Scientist: The starting design is a 92-residue minibinder with this sequence: SELYERAMRIALSLEDAVEDPEEYLRRLGEAIELLKEIGIPADRLAFLEEWWAERPERAENPEARKENGPFSPQALAIRAAYAVNILRRHQQ

Its target is a DUF3764 domain-containing protein from Synechococcales: MLLTEVVTLSISNNWDEWVQIFDSKETSELHDRYAMQVLFRGVSPKDPKQVVVIIQAPEGATEQFLRDNREYVESNGAVMDSVNTSIWIG

Folding the sequences together gives this model.
Amino acid sequence: MLLTEVVTLSISNNWDEWVQIFDSKETSELHDRYAMQVLFRGVSPKDPKQVVVIIQAPEGATEQFLRDNREYVESNGAVMDSVNTSIWIG
Amino acid sequence: SELYERAMRIALSLEDAVEDPEEYLRRLGEAIELLKEIGIPADRLAFLEEWWAERPERAENPEARKENGPFSPQALAIRAAYAVNILRRHQQ
């Protein structure tokens, strides 16, 4: 079953650096391997270190992605303790 | 075409077998062969083939089947979705 997940996190770099890697072919291929489809990515106008990602993915896929690729995600500035996920069904 | 429809039917059936790794792997092997016959580029198939090649060690390992393991029902369901997505993108 596909879920919609709203994921917020802090980044230790900046939006321009983070989004360049987030949009990269390498990251897209990793997301694809977990059947994750990115619906939106953005940055807070009030806090340039806070980003949001909205993802449609099978149950558990985003969690498995983060477990398997923690170093990759952290290397792009993700502060993993800050990750907050809410799950939605349409 | 008939190849695409067969491949899609097999790929969609993978999630029904996530509790039976032996049957799942049989279906996945068939799906991979159909994807090759359809002409799916090797770089798109490489992930499935690498995963398939490691199956003897993973299928026989009880630890691999535990929650969050590479052969857990959830992990198998994620791989099933990946296979279906390959076919959907090929049609587009």

How does the binder sit?

Colleague: Mostly on its fourth helix. There, Gln74 hydrogen-bonds to the backbone of target Glu59 and touches Gly60, Ile78 rests on target Tyr34 and Ala61, Tyr82 lies against target Asp32 and Arg33, and Arg89 forms a salt bridge with that aspartate. Phe47, in helix 3, also meets target Arg33, while the loop residue Asn68 touches and hydrogen-bonds to target Arg67. These structures, and every verdict on binding, are computed rather than measured.

Scientist: Should the binder substitution Tyr82Phe be considered a downgrade?

Colleague: Yes, a predicted downgrade. Tyrosine lies against target Asp32 and Arg33, whereas the mutant cannot be placed reliably. Only the hydroxyl is removed, so that polar tip may suit these charged neighbours.

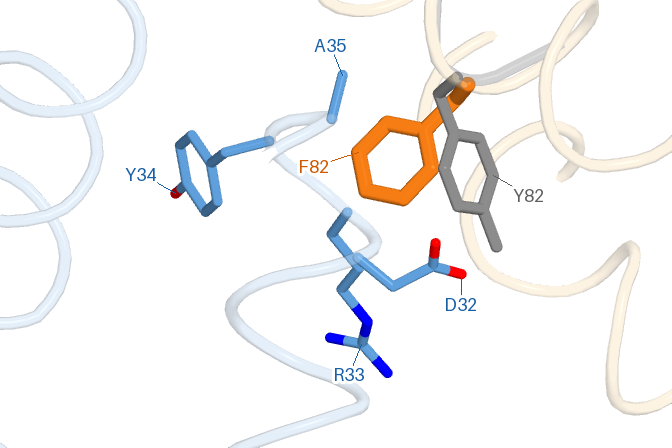
Tyr82Phe overlaid on the earlier pose near target Asp32 and Arg33, with the old side chain gray, the new one orange and target residues blue. In every panel, a dashed line is a polar contact in that particular model; the text follows the consensus of the predictions, so the two can differ.

Scientist: Is binding gained or reduced with Asn68Trp?

Colleague: Gained, in the prediction. The loop gives up its hydrogen bond to target Arg67, but the broad indole spreads across Gly60, Glu63, Gln64 and Arg67. Target Gln64 also gains a backbone hydrogen bond with this residue and contact with binder Ile78. The wider coverage probably outweighs the lost bond. This becomes the working design.

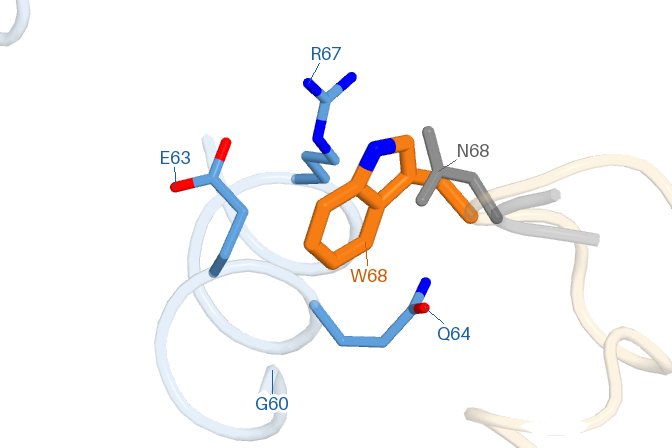
Asn68Trp beside target Gly60, Glu63, Gln64 and Arg67.

Scientist: Does Phe47Asp weaken or strengthen the grip?

Colleague: Neither; the modelled grip is essentially unchanged. Aspartate keeps the contact with target Arg33 and adds a salt bridge, which plausibly compensates for losing the ring. The working design keeps Phe47.

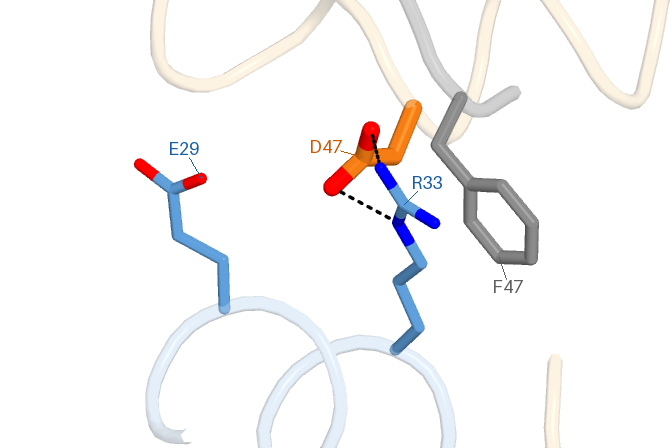
Phe47Asp with target Glu29 and Arg33.

Scientist: Does Phe47Ala improve affinity?

Colleague: No, predicted affinity drops sharply, and no dependable binding arrangement emerges. A methyl group presumably offers target Arg33 neither phenylalanine's broad face nor aspartate's charge.

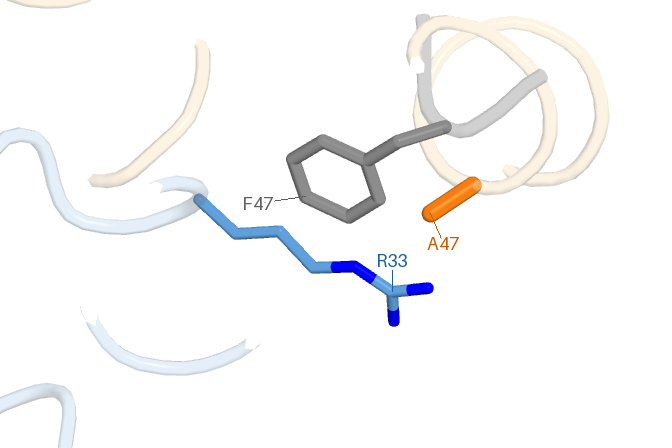
Phe47Ala overlaid on the earlier pose beside target Arg33.

Scientist: Is Trp68Tyr with Ile78Val expected to enhance or reduce affinity?

Colleague: It is expected to reduce it greatly. The original residues cover the target's Gly60 to Arg67 stretch and Tyr34; the mutant's placement is uncertain. Both replacements are smaller and may fit less snugly, but their effects cannot be separated.

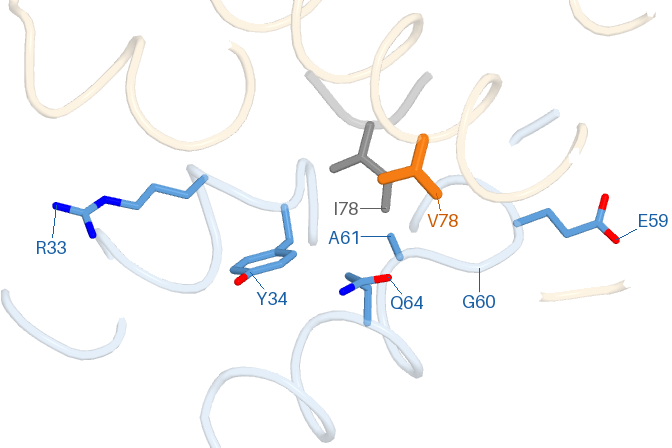
Ile78Val near target Tyr34, Ala61 and Gln64.

Scientist: Is Arg44Asn with Phe47Lys a step down from the working design?

Colleague: Yes, a large predicted step down, with no trustworthy pose. In helix 3, Arg44 has no consistent target contact, while Phe47 leans on target Arg33. Lysine could repel that arginine, although neither substitution is tested alone.

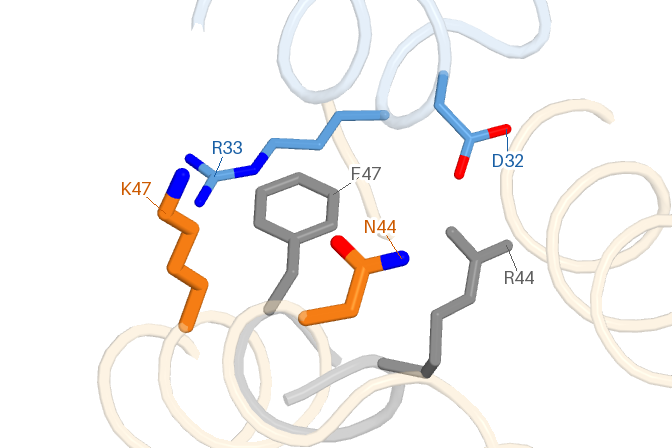
Arg44Asn and Phe47Lys overlaid on the earlier pose near target Asp32 and Arg33.

Scientist: Does Ile78Ser gain or lose binding?

Colleague: It loses a great deal of computed binding. Isoleucine nestles against target Tyr34, Ala61 and Gln64, while the mutant finds no clear seat. Small, polar serine probably cannot replace that hydrophobic bulk.

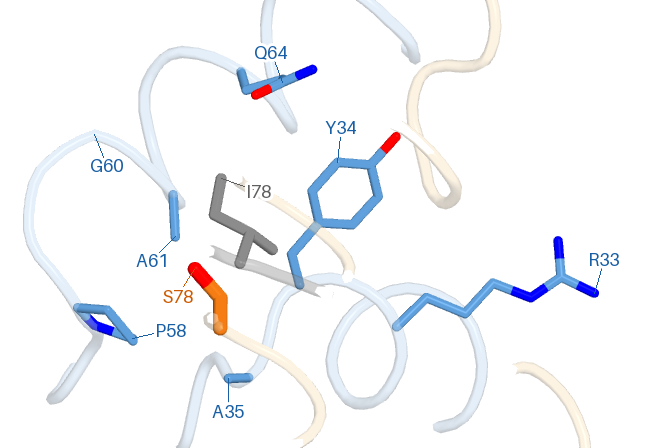
Ile78Ser among target Tyr34, Ala61 and Gln64.

Scientist: Does Ala81Tyr loosen or tighten the hold?

Colleague: It loosens the predicted hold severely. This helix 4 alanine only grazes target Ala35 and Pro58, and with tyrosine the complex becomes uncertain. The contacts do not explain why.

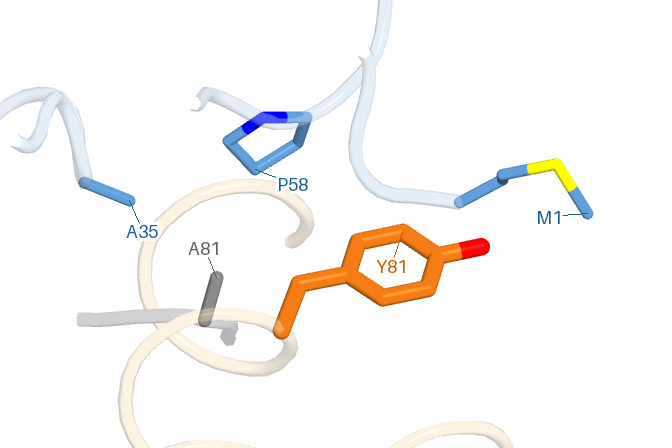
Ala81Tyr near target Met1, Ala35 and Pro58.

Scientist: Does affinity improve with Phe47Gly and Tyr82Asn together?

Colleague: No, computed affinity falls steeply, leaving no convincing pose. Both rings that meet target Arg33 are removed, and glycine may also destabilize helix 3. Either substitution could be responsible.

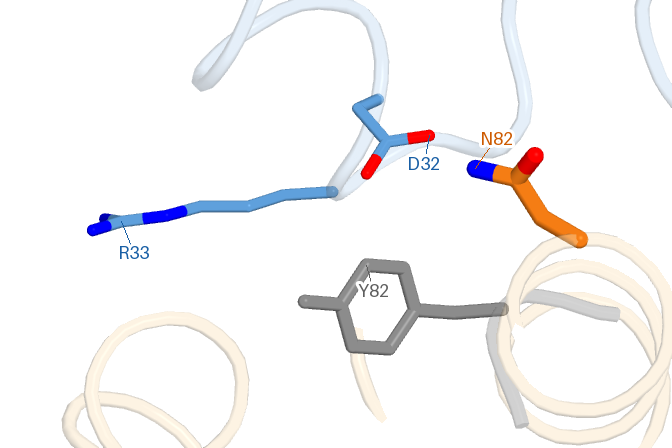
Tyr82Asn overlaid on the earlier pose beside target Asp32 and Arg33.

Scientist: Should Trp68Asn with Gln74Glu enhance or reduce affinity?

Colleague: A large reduction is expected, and the mutant cannot be positioned with confidence. The loop loses its broad indole, and the glutamine touching target Gly60 becomes an acid near Glu59. Lost packing and charge repulsion could both contribute.

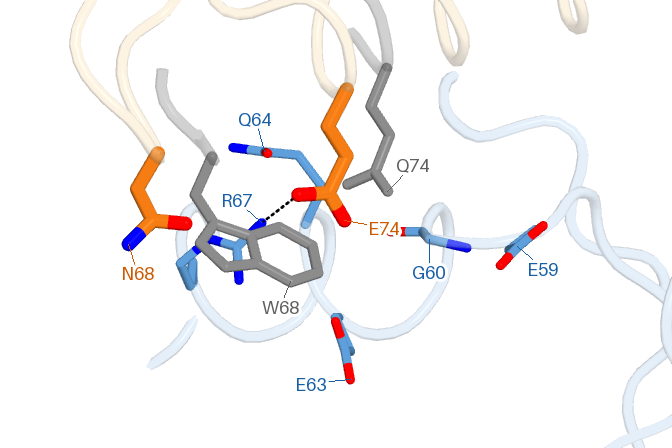
Trp68Asn and Gln74Glu with target Glu59, Gly60, Gln64 and Arg67.

Scientist: Does Arg79Pro count as a downgrade?

Colleague: Yes, a major one by prediction. Arg79 only brushes target Arg33, yet the mutant has no reliable fit. Proline lacks the backbone hydrogen that helices use for bonding, so it probably distorts helix 4, which carries most of the interface.

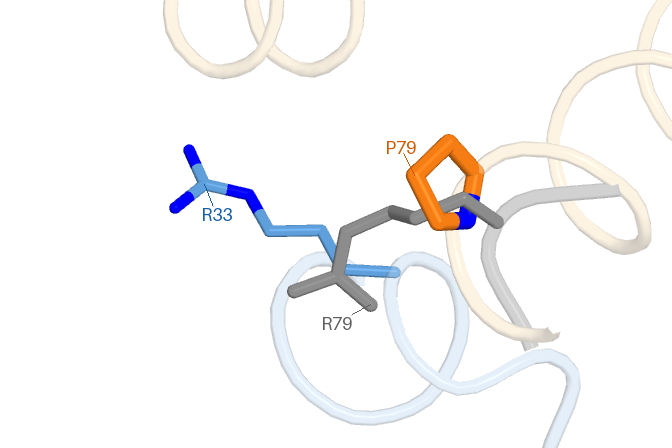
Arg79Pro overlaid on the earlier pose near target Arg33.

Scientist: Is binding gained or reduced with Gln74Tyr?

Colleague: Predicted binding is greatly reduced. Glutamine sits against target Gly60, whereas tyrosine leaves the docking unresolved. A rigid ring may be too bulky so close to the target's backbone.

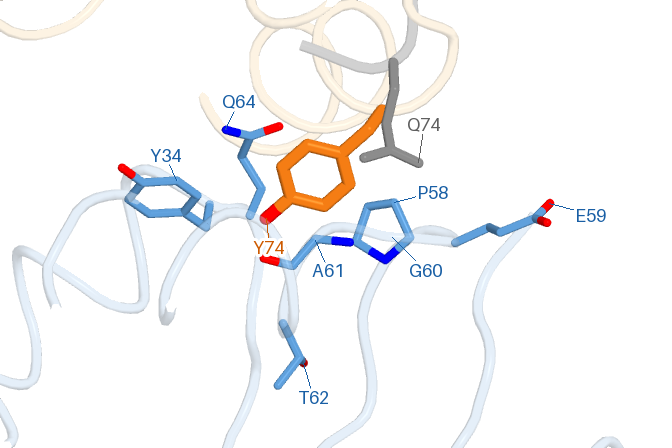
Gln74Tyr overlaid on the earlier pose near target Glu59, Gly60 and Ala61.

Scientist: Do Ala77Arg and Ala81Tyr together weaken or strengthen the grip?

Colleague: They strengthen the modelled grip. In helix 4, Ala77 has no steady partner and Ala81 only skims the target. Now Arg77 lightly touches target Glu59, while Tyr81 rests on target Leu2 and Pro58 and hydrogen-bonds to Met1's backbone. Since Ala81Tyr alone fares badly, arginine apparently lets the ring settle, perhaps through attraction to Glu59. Both join the working design.

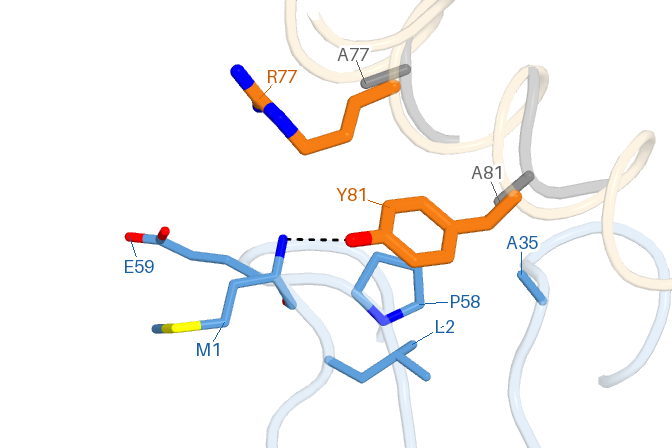
Ala77Arg and Ala81Tyr with target Met1, Leu2, Pro58 and Glu59.

Scientist: Does Trp68Asn with Tyr81Ala improve affinity?

Colleague: No, predicted affinity drops heavily, and the binding arrangement is unclear. This removes the aromatic groups covering two target patches, around Gln64 and around Pro58. Binder Arg77 evidently cannot make up for both.

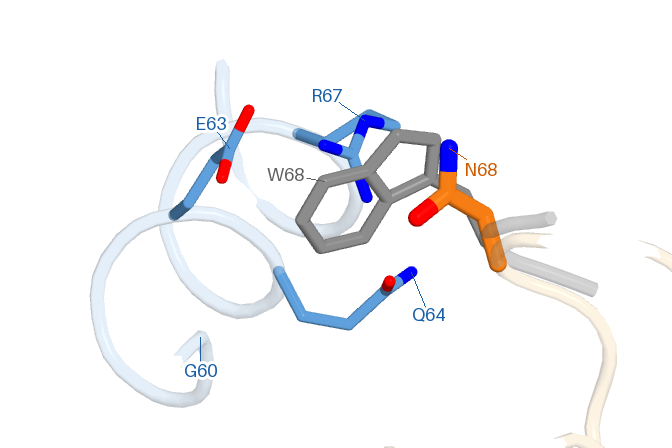
Trp68Asn beside target Gly60, Glu63, Gln64 and Arg67.

Scientist: Is Arg89Leu expected to be affinity-enhancing or affinity-reducing?

Colleague: Expected to be reducing. The salt bridge to target Asp32 disappears, and leucine makes no lasting contact in its place, suggesting that the charge pairing matters.

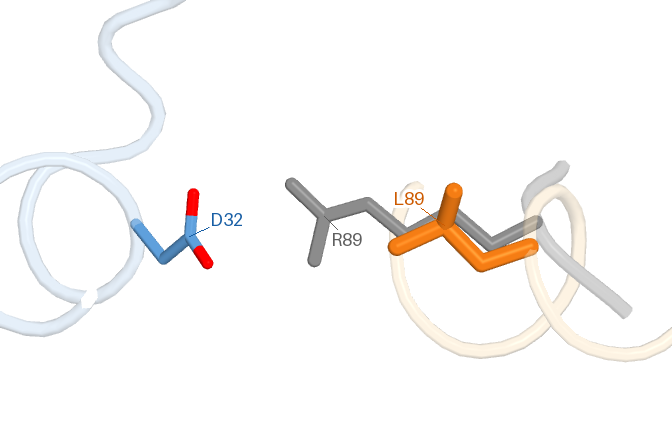
Arg89Leu near target Asp32.

Scientist: Should Gln74Thr be considered a downgrade?

Colleague: No, a large predicted upgrade. Threonine touches target Gly60 just as glutamine does, but binder Arg77 now lies against target Pro58 and hydrogen-bonds to Glu59's backbone. The shorter side chain may give its neighbour room to settle. Thr74 enters the working design.

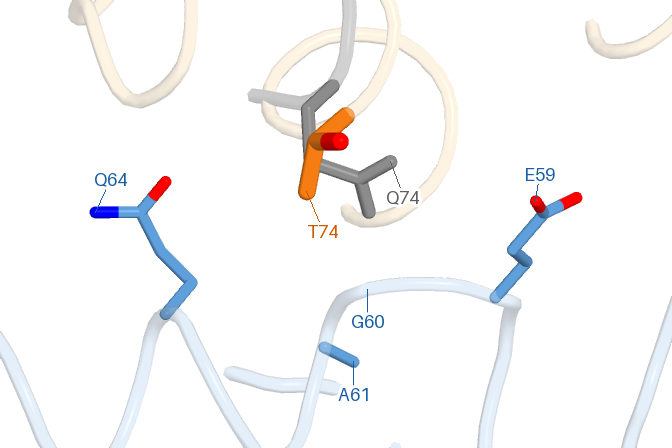
Gln74Thr with target Glu59, Gly60, Ala61 and Gln64.

Scientist: Is binding gained or reduced with Trp68Asn and Thr74Gln?

Colleague: Greatly reduced, by prediction. Asn68 hydrogen-bonds to target Arg67, Gln74 to target Gly60's backbone, and binder Arg44 forms a salt bridge with target Asp32. However, the indole's coverage goes, along with Arg77's bond to target Glu59, Ile78's contact with target Gln64 and Tyr81's packing against target Met1. The new polar links apparently cannot repay those losses.

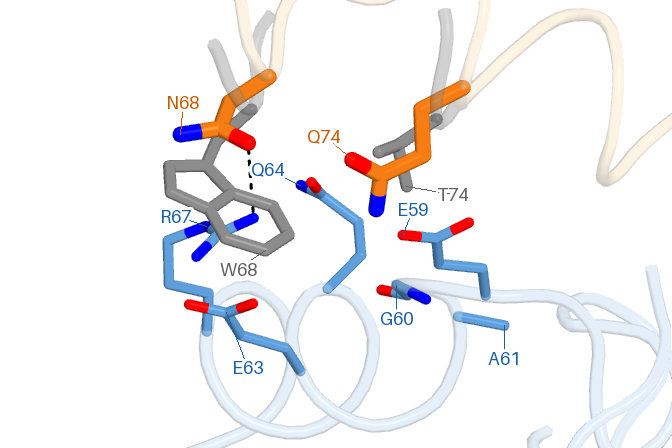
Trp68Asn and Thr74Gln with target Glu59, Gly60, Gln64 and Arg67.

Scientist: Which design is best overall?

Colleague: The one carrying Asn68Trp, Gln74Thr, Ala77Arg and Ala81Tyr: SELYERAMRIALSLEDAVEDPEEYLRRLGEAIELLKEIGIPADRLAFLEEWWAERPERAENPEARKEWGPFSPTALRIRAYYAVNILRRHQQ

It is predicted to bind far better than the start. Its confidently modelled interface also includes a hydrogen bond from Glu15, in helix 1, to the backbone of target Met1.

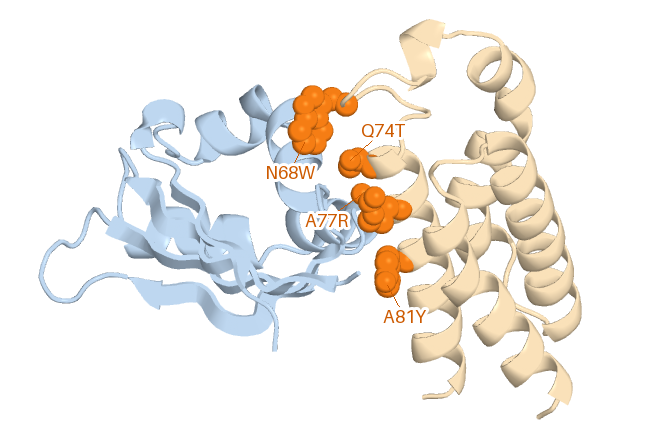
The final complex, with the target pale blue, the binder pale orange and side chains differing from the start as orange spheres.

Scientist: What does this target want from a binder?

Colleague: The predictions favor a broad tryptophan at binder position 68 over the target's Gly60 to Arg67 stretch, compact threonine at 74 against Gly60, and hydrophobic isoleucine at 78 on Tyr34 and Ala61. They favor Arg77 and Tyr81 together, covering target Pro58, Glu59 and the amino terminus. Around target Asp32 and Arg33, they prefer tyrosine at 82, positive arginine at 89, and either phenylalanine or aspartate at 47.

They argue against alanine at 47, serine at 78, a bulky ring at 74, Tyr81 without Arg77, proline within helix 4, and removing Tyr82's hydroxyl or Arg89's charge. Like charges facing target Arg33 or Glu59 also look risky, though that evidence comes only from paired substitutions.